Designing a nanobody against a UPF0213 protein

The target is a small UPF0213 protein, or possibly one domain of it, from Candidatus Pelagibacterales.

Target sequence: MFRIMKFYVYIIGTTNPKPRTYVGWSNNIDKRISAHNASKGAKYTRGSKWKLLYKEIFESKSDAMKREIVLKKDRKLRTQLRKKLV

The site combines a strand, L53 to F58, with nearby loop residues and a helical surface that includes R67, L77, Q80 and L81. The binder is a nanobody, numbered sequentially rather than by an antibody scheme.

Starting nanobody: QVQLVESGGGLVQAGDSLRLSCAASGRTDSVAASGWFRQALGKEREFVAVINWSGDRKYYTDSVKGRFTISRDNAKNTVYLQMNSLKPEDTAVYYCARSKESIFDYRSFSEDFAYWGQGTQVTVSS

Co-folded model of the target and the binder:
């Protein structure tokens, strides 16, 4: 099977202690979100329960990493996504 | 529970331009991708263009690149397809579509779209 490897840039959200978002990338988004929710993800995400709000798909790790930087700066998108948490 | 209504179709001559609109109503507060598809008589529906919610990622089928432009106005819940330099081969029913999930996967076009309009006819005579 010649399946192309997928990479994801994702935005997750929580309401604890207030509505907030986190932007990341992964080649296995379900496993990565599970790690965040088990406090084994990133320092910023520890202690809260996160749900997937948004994802974009890429064929290369490099493109996903570049896009992650762009999405961290896209405040309009993240503000719109935070509205769905409340 | 999103309803999509296309408008702007019609009969034009080769070389003309046409602008299609897709107005969304109902539960439109999601961060949804939108797209245009077309179906010519006797053919399967084909992908034309897709745009993410932010409008900064757009993809087109090869036969329309450089001639068609997808855009969106989120304040109006409307997606557009500007079609320039139209050819008889562009004759089709054009459908707009909207994703249910907050996802953008340009390779899985029709499978990612849950909501579809009824279509608008575009006819390009030679």
């Amino acid at each position: 099977m010649f399946r192309i490897m997928k990479f994801y840039v994702y935005i997750i959200g929580t309401t604890n202690p207030k509505p907030r978002t986190y932007v990341g990338w992964s080649n296995n988004i379900d496993k990565r979100i599970s790690a965040h929710n088990a406090s084994k993800g990133a320092k910023y995400t520890r202690g809260s329960k996160w749900k997937l709000l948004y994802k974009e798909i890429f064929e290369s790790k490099s493109d996903a990493m570049k896009r992650e930087i762009v999405l961290k700066k896209d405040r309009k998108l993240r503000t719109q996504l935070r509205k769905k948490l409340v | 529970q999103v309803q999509l209504v296309e408008s702007g179709g019609g009969l034009v001559q080769a070389g003309d331009s046409l602008r299609l609109s897709c107005a969304a109503s109902g539960r439109t507060d999601s961060v949804a991708a939108s797209g245009w598809f077309r179906q010519a008589l006797g053919k399967e529906r084909e992908f034309v263009a897709v745009i993410n919610w932010s409008g900064d990622r757009k993809y087109y089928t090869d036969s329309v690149k450089g001639r068609f432009t997808i855009s969106r106005d989120n304040a109006k819940n409307t997606v557009y397809l500007q079609m320039n330099s139209l050819k008889p081969e562009d004759t089709a029913v054009y459908y707009c579509a909207r994703s249910k999930e907050s996802i953008f996967d340009y390779r899985s076009f029709s499978e990612d779209f849950a909501y579809w309009g009824q279509g608008t006819q575009v006819t390009v005579s030679s």

All structures and outcomes here are model predictions, and experiments might disagree. Each candidate is compared with the incumbent, the best design so far, and is dropped unless it beats it. Mutations are always in the binder, and the partners they touch belong to the target.

We begin with V31A and D56N. In CDR1, V31 rests against target Y54, L77, Q80 and L81. In CDR2, D56 forms a salt bridge with target R67, close to the like-charged D74. The prediction is far worse than for the incumbent, and no reliable pose emerges. Alanine may underfill the largely hydrophobic patch, but the two effects cannot be separated.

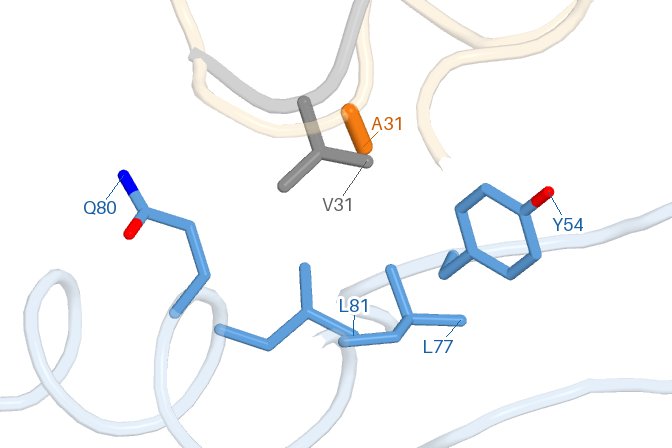
V31A, overlaid on the earlier pose, by target Y54, L77, Q80 and L81, with the old side chain gray, the new orange and the target blue. The close-ups each come from a single predicted structure, whose polar contacts are dashed; the text goes by what most predictions agree on, which may be fewer bonds.

The next candidate combines V31M, on that same patch, with R107L in CDR3, where arginine lies against target K6 and pairs with E59. It is predicted to underperform badly, with no trustworthy placement. Methionine may be too long, and leucine cannot form a salt bridge.

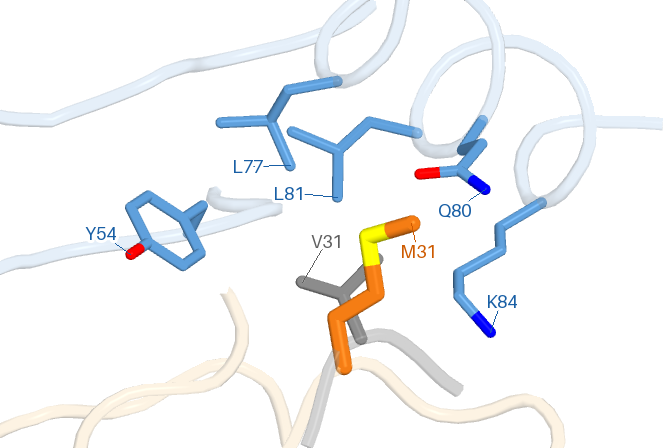
V31M by target Y54, L77, Q80, L81 and K84.

V31N and D56E again alter the hydrophobic contact and the partner of target R67. Computed binding is greatly weakened, and the pose is uncertain. A polar amide probably suits the leucines poorly, while glutamate may overreach.

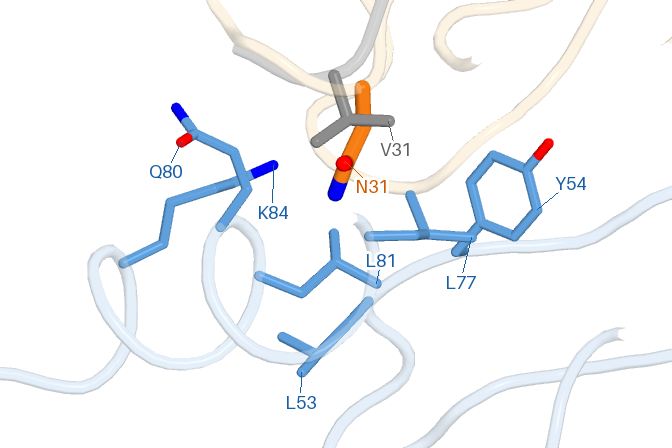
V31N, overlaid on the earlier pose, by target Y54, L77, Q80 and L81.

Now consider R57E, I103D and R107K. R57 pairs with target E56 and lies against F58 and R67, I103 touches target K55, and R107 pairs with E59. With these mutations the target is expected to be held far more weakly, in no clear orientation. Placing an acid opposite target E56 is one plausible cause.

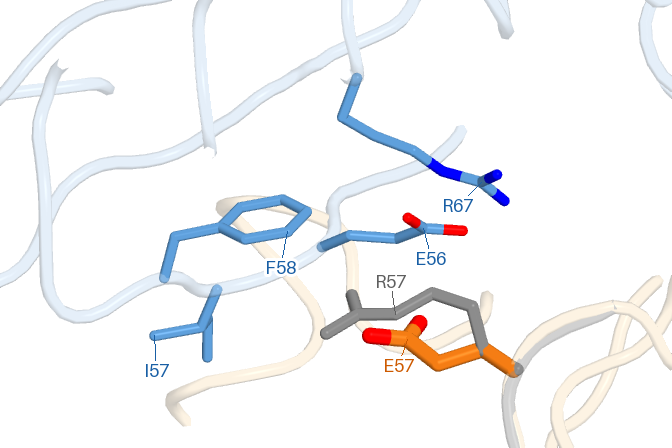
R57E, overlaid on the earlier pose, by target E56, F58 and R67.

D29H, S54W and D56Y replace small polar residues with rings. The D29 backbone hydrogen-bonds to target Q80, S54 to target D74, and D56 pairs with R67. The model predicts a large regression and settles on no pose. Crowding in CDR2 is a reasonable guess.

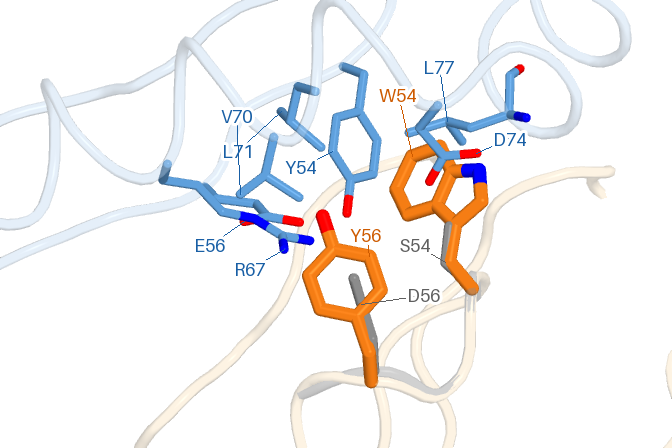
S54W and D56Y, overlaid on the earlier pose, by target R67, V70 and D74.

S99R changes a CDR3 residue with no lasting target contact. It raises predicted affinity and becomes the incumbent. The arginine makes no lasting contact either, but binder Y106 gains a hydrogen bond to target E59 while R107 loses its salt bridge there. The benefit may be indirect, through the shape of the loop.

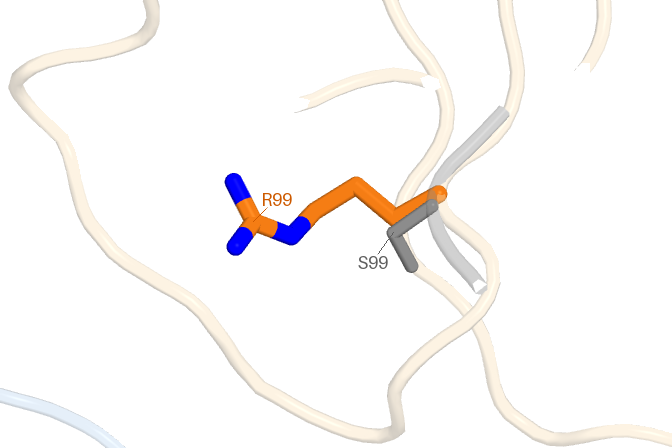
S99R, with no target residue near enough to draw.

D56N returns, now with S102L. D56 pairs with target R67, while S102 touches target Y54, hydrogen-bonds to K84 and bonds backbone to backbone with K55. The computed result is far worse. Asparagine hydrogen-bonds to R67, and leucine keeps the backbone bond and meets L53. However, the K84 bond goes, and both binder positions 102 and 31 lose Y54, suggesting that leucine disturbs the local fit.

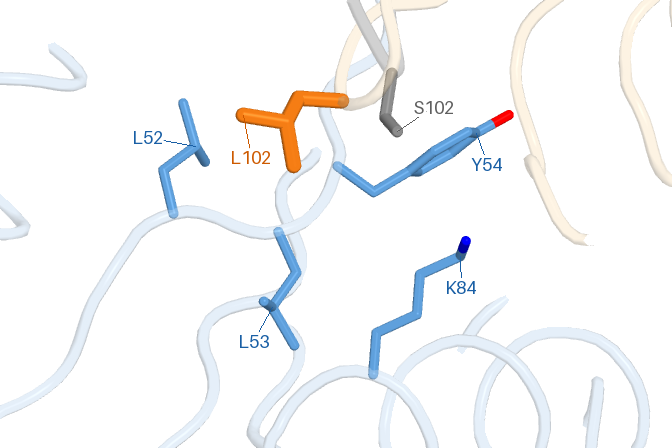
S102L by target L53, Y54 and K84.

I103Q and F104W lie along the target strand. I103 touches K55 and I57, while F104 forms backbone bonds with both and rests on target E56. This candidate is predicted to underperform the incumbent. Tryptophan preserves the contacts, but glutamine loses I57, so reduced hydrophobic packing may be responsible.

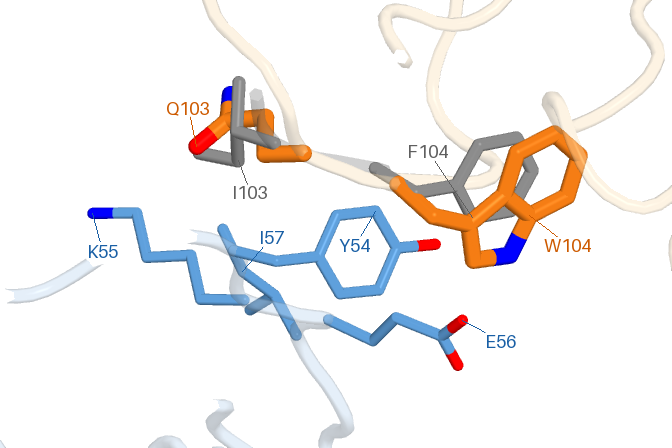
F104W and I103Q by target Y54, K55, E56 and I57.

Next come V31P, S102P and F109R. V31 sits on the hydrophobic patch, S102 contacts target Y54, K55 and K84, and F109 has no persistent partner. Predicted binding improves, and all three enter the incumbent. P31 loses Y54, and R109 stays free of the target. P102 gives up K84 but nestles against L53 and Y54, keeping the K55 backbone bond. Proline may stiffen CDR3 helpfully, though no mutation can be credited alone.

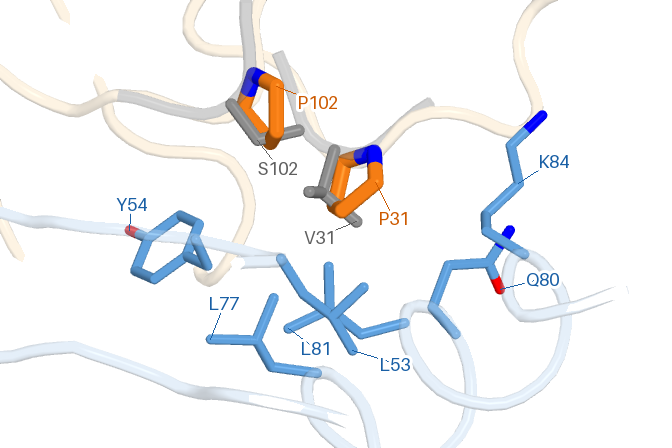
V31P and S102P by target L53, Y54, L77, Q80, L81 and K84.

D56I, R57A and P102L change the partners of target R67 and E56, along with the proline on L53 and Y54. The target is expected to be held much more weakly, and no dependable pose appears. Losing both CDR2 salt bridges could matter, as could the leucine.

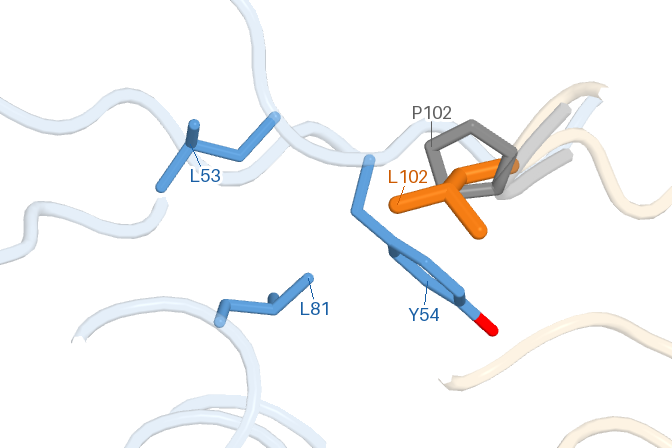
P102L by target L53, Y54 and L81.

D56N and R57F replace the same charged pair, which bridges to target R67 and E56. The prediction shows essentially no change, so the incumbent stays. N56 hydrogen-bonds to R67 and D74, F57 lies against target F58 and R67, and binder R107 takes over E59 from Y106. These bridges are evidently replaceable together, perhaps because nearby like-charge repulsions vanish too. D56N is therefore not always harmful.

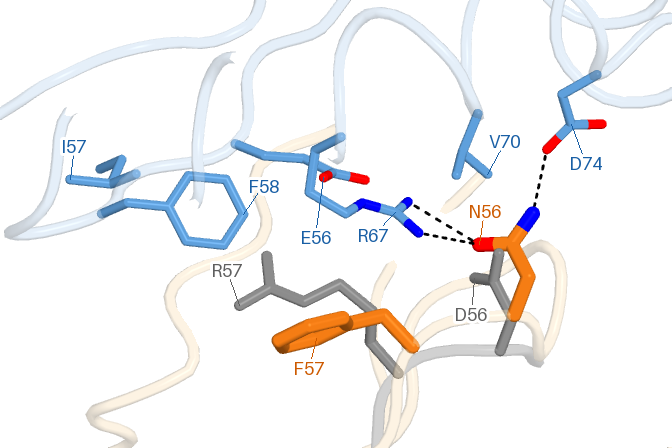
R57F and D56N by target E56, F58, R67 and D74.

D56E and P102R lengthen the side chains facing target R67 and the L53 and Y54 pair. Predicted affinity falls sharply, without a credible pose. Arginine may be too large here, or be repelled by target K84, but glutamate could also contribute.

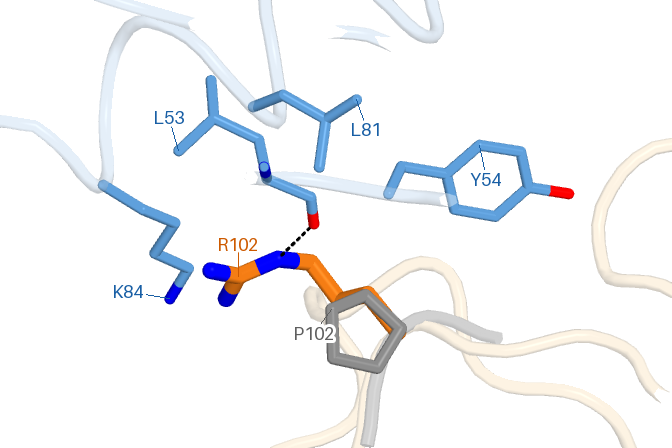
P102R by target L53, Y54, L81 and K84.

D105V alters a residue that touches target I57. The computed outcome is far worse. Valine still touches I57, and binder R107 merely ceases to sit near target K6, so the contacts do not explain the loss. A beta-branched residue may distort the loop.

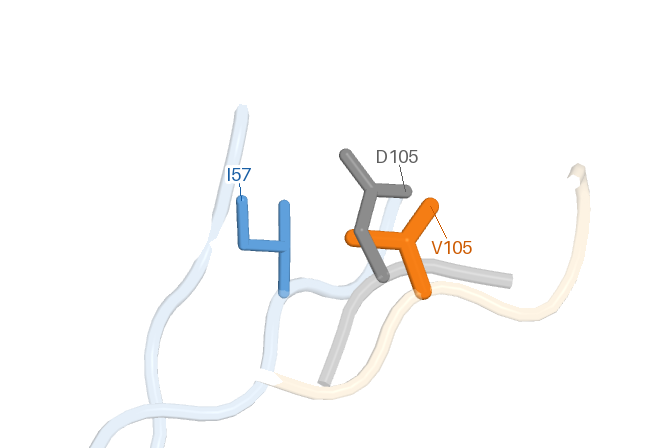
D105V beside target I57.

D105Y and Y106R change that I57 contact and the neighboring tyrosine, which touches and hydrogen-bonds to target E59. The pair is predicted to outperform the incumbent and is kept. Y105 spreads across target K6, I57 and E59 and hydrogen-bonds to E59. R106 has no stable partner, while R107 regains its E59 salt bridge. The ring's reach and hydroxyl probably help, although neither mutation is tested alone.

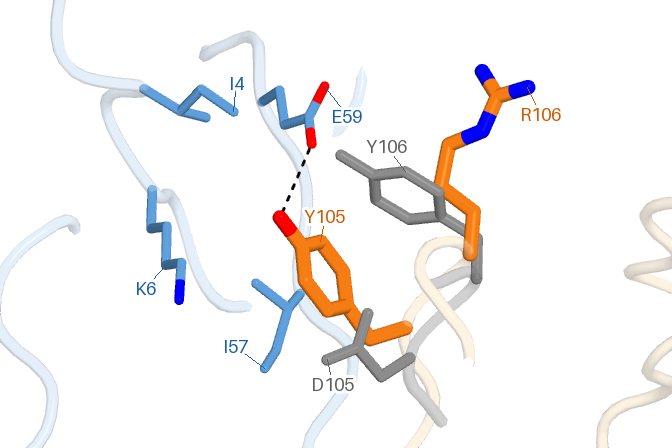
D105Y and Y106R by target I4, K6, I57 and E59.

S54I and F104A change the serine bonded to target D74 and the phenylalanine on the target strand. Modelled binding is greatly weakened, with no convincing pose. Isoleucine cannot supply the hydroxyl, and alanine removes a ring that may support the strand pairing.

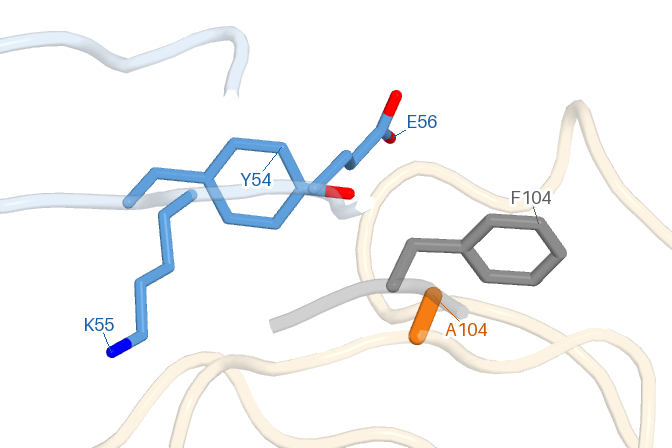
F104A by target Y54, K55 and E56.

Take P31V and I103V. The proline now touches only target L77 and L81, and the isoleucine touches K55 and I57. The target is expected to be held more tightly, making this the incumbent. V31 recovers Y54 and Q80, while V103 keeps both partners. Fuller coverage of the patch is a likely reason, and suggests that P31 was tolerated rather than helpful.

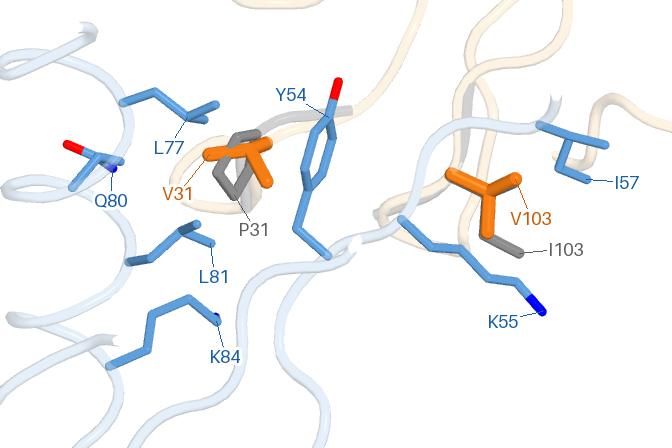
P31V and I103V by target Y54, K55, I57, L77, Q80 and L81.

D29S changes the residue whose backbone bonds to target Q80. No real change is predicted, and D29 stays. Serine makes the same bond, as expected for a contact that does not use the side chain.

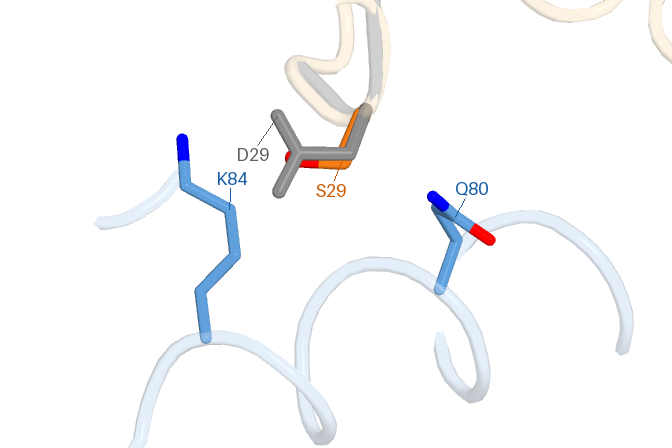
D29S by target Q80 and K84.

D56N, P102L and Y105D alter the contacts with target R67, with L53 and Y54, and with I57 and E59. Together they sharply lower predicted affinity and leave the pose unresolved. Leucine at 102 again accompanies a large loss, though removing the tyrosine may also count.

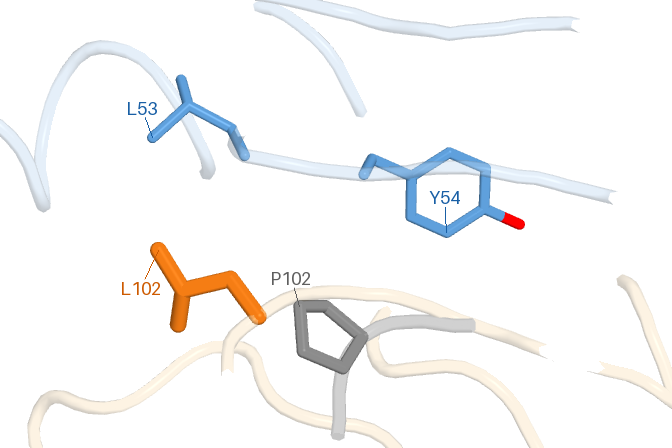
P102L by target L53 and Y54.

The best design carries S99R, S102P, I103V, D105Y, Y106R and F109R. It is predicted to bind far better than the start, with a confidently modelled interface.

Final nanobody: QVQLVESGGGLVQAGDSLRLSCAASGRTDSVAASGWFRQALGKEREFVAVINWSGDRKYYTDSVKGRFTISRDNAKNTVYLQMNSLKPEDTAVYYCARRKEPVFYRRSRSEDFAYWGQGTQVTVSS

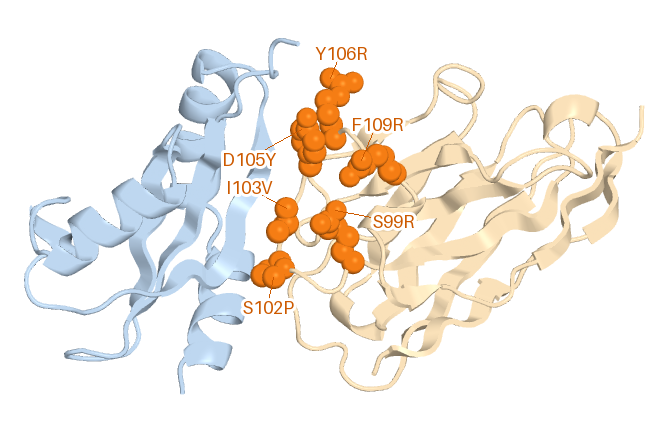
The final complex, target pale blue and binder pale orange, with side chains that differ from the start as orange spheres.

The predictions favor a CDR3 that pairs its backbone with target K55 and I57. Along it, they favor a compact proline at binder position 102, a branched hydrophobic residue at 103, phenylalanine at 104, and tyrosine at 105 joining R107 on target E59. Arginine at 99 helps without lasting contact.

Elsewhere, they favor valine at binder position 31 against target Y54, L77, Q80 and L81, with W53 beside it on K76, L77 and Q80, although W53 is never varied. Binder S54 supplies a small hydrogen-bond donor for target D74. Positions 56 and 57 accept either aspartate with arginine or asparagine with phenylalanine, and 29 accepts aspartate or serine.

The clearest thing to avoid is valine at 105. Long side chains at 102, bulk at 54, polar residues at 103, and alanine, methionine or asparagine at 31 also accompany predicted losses, but always alongside other mutations, so those warnings are less certain.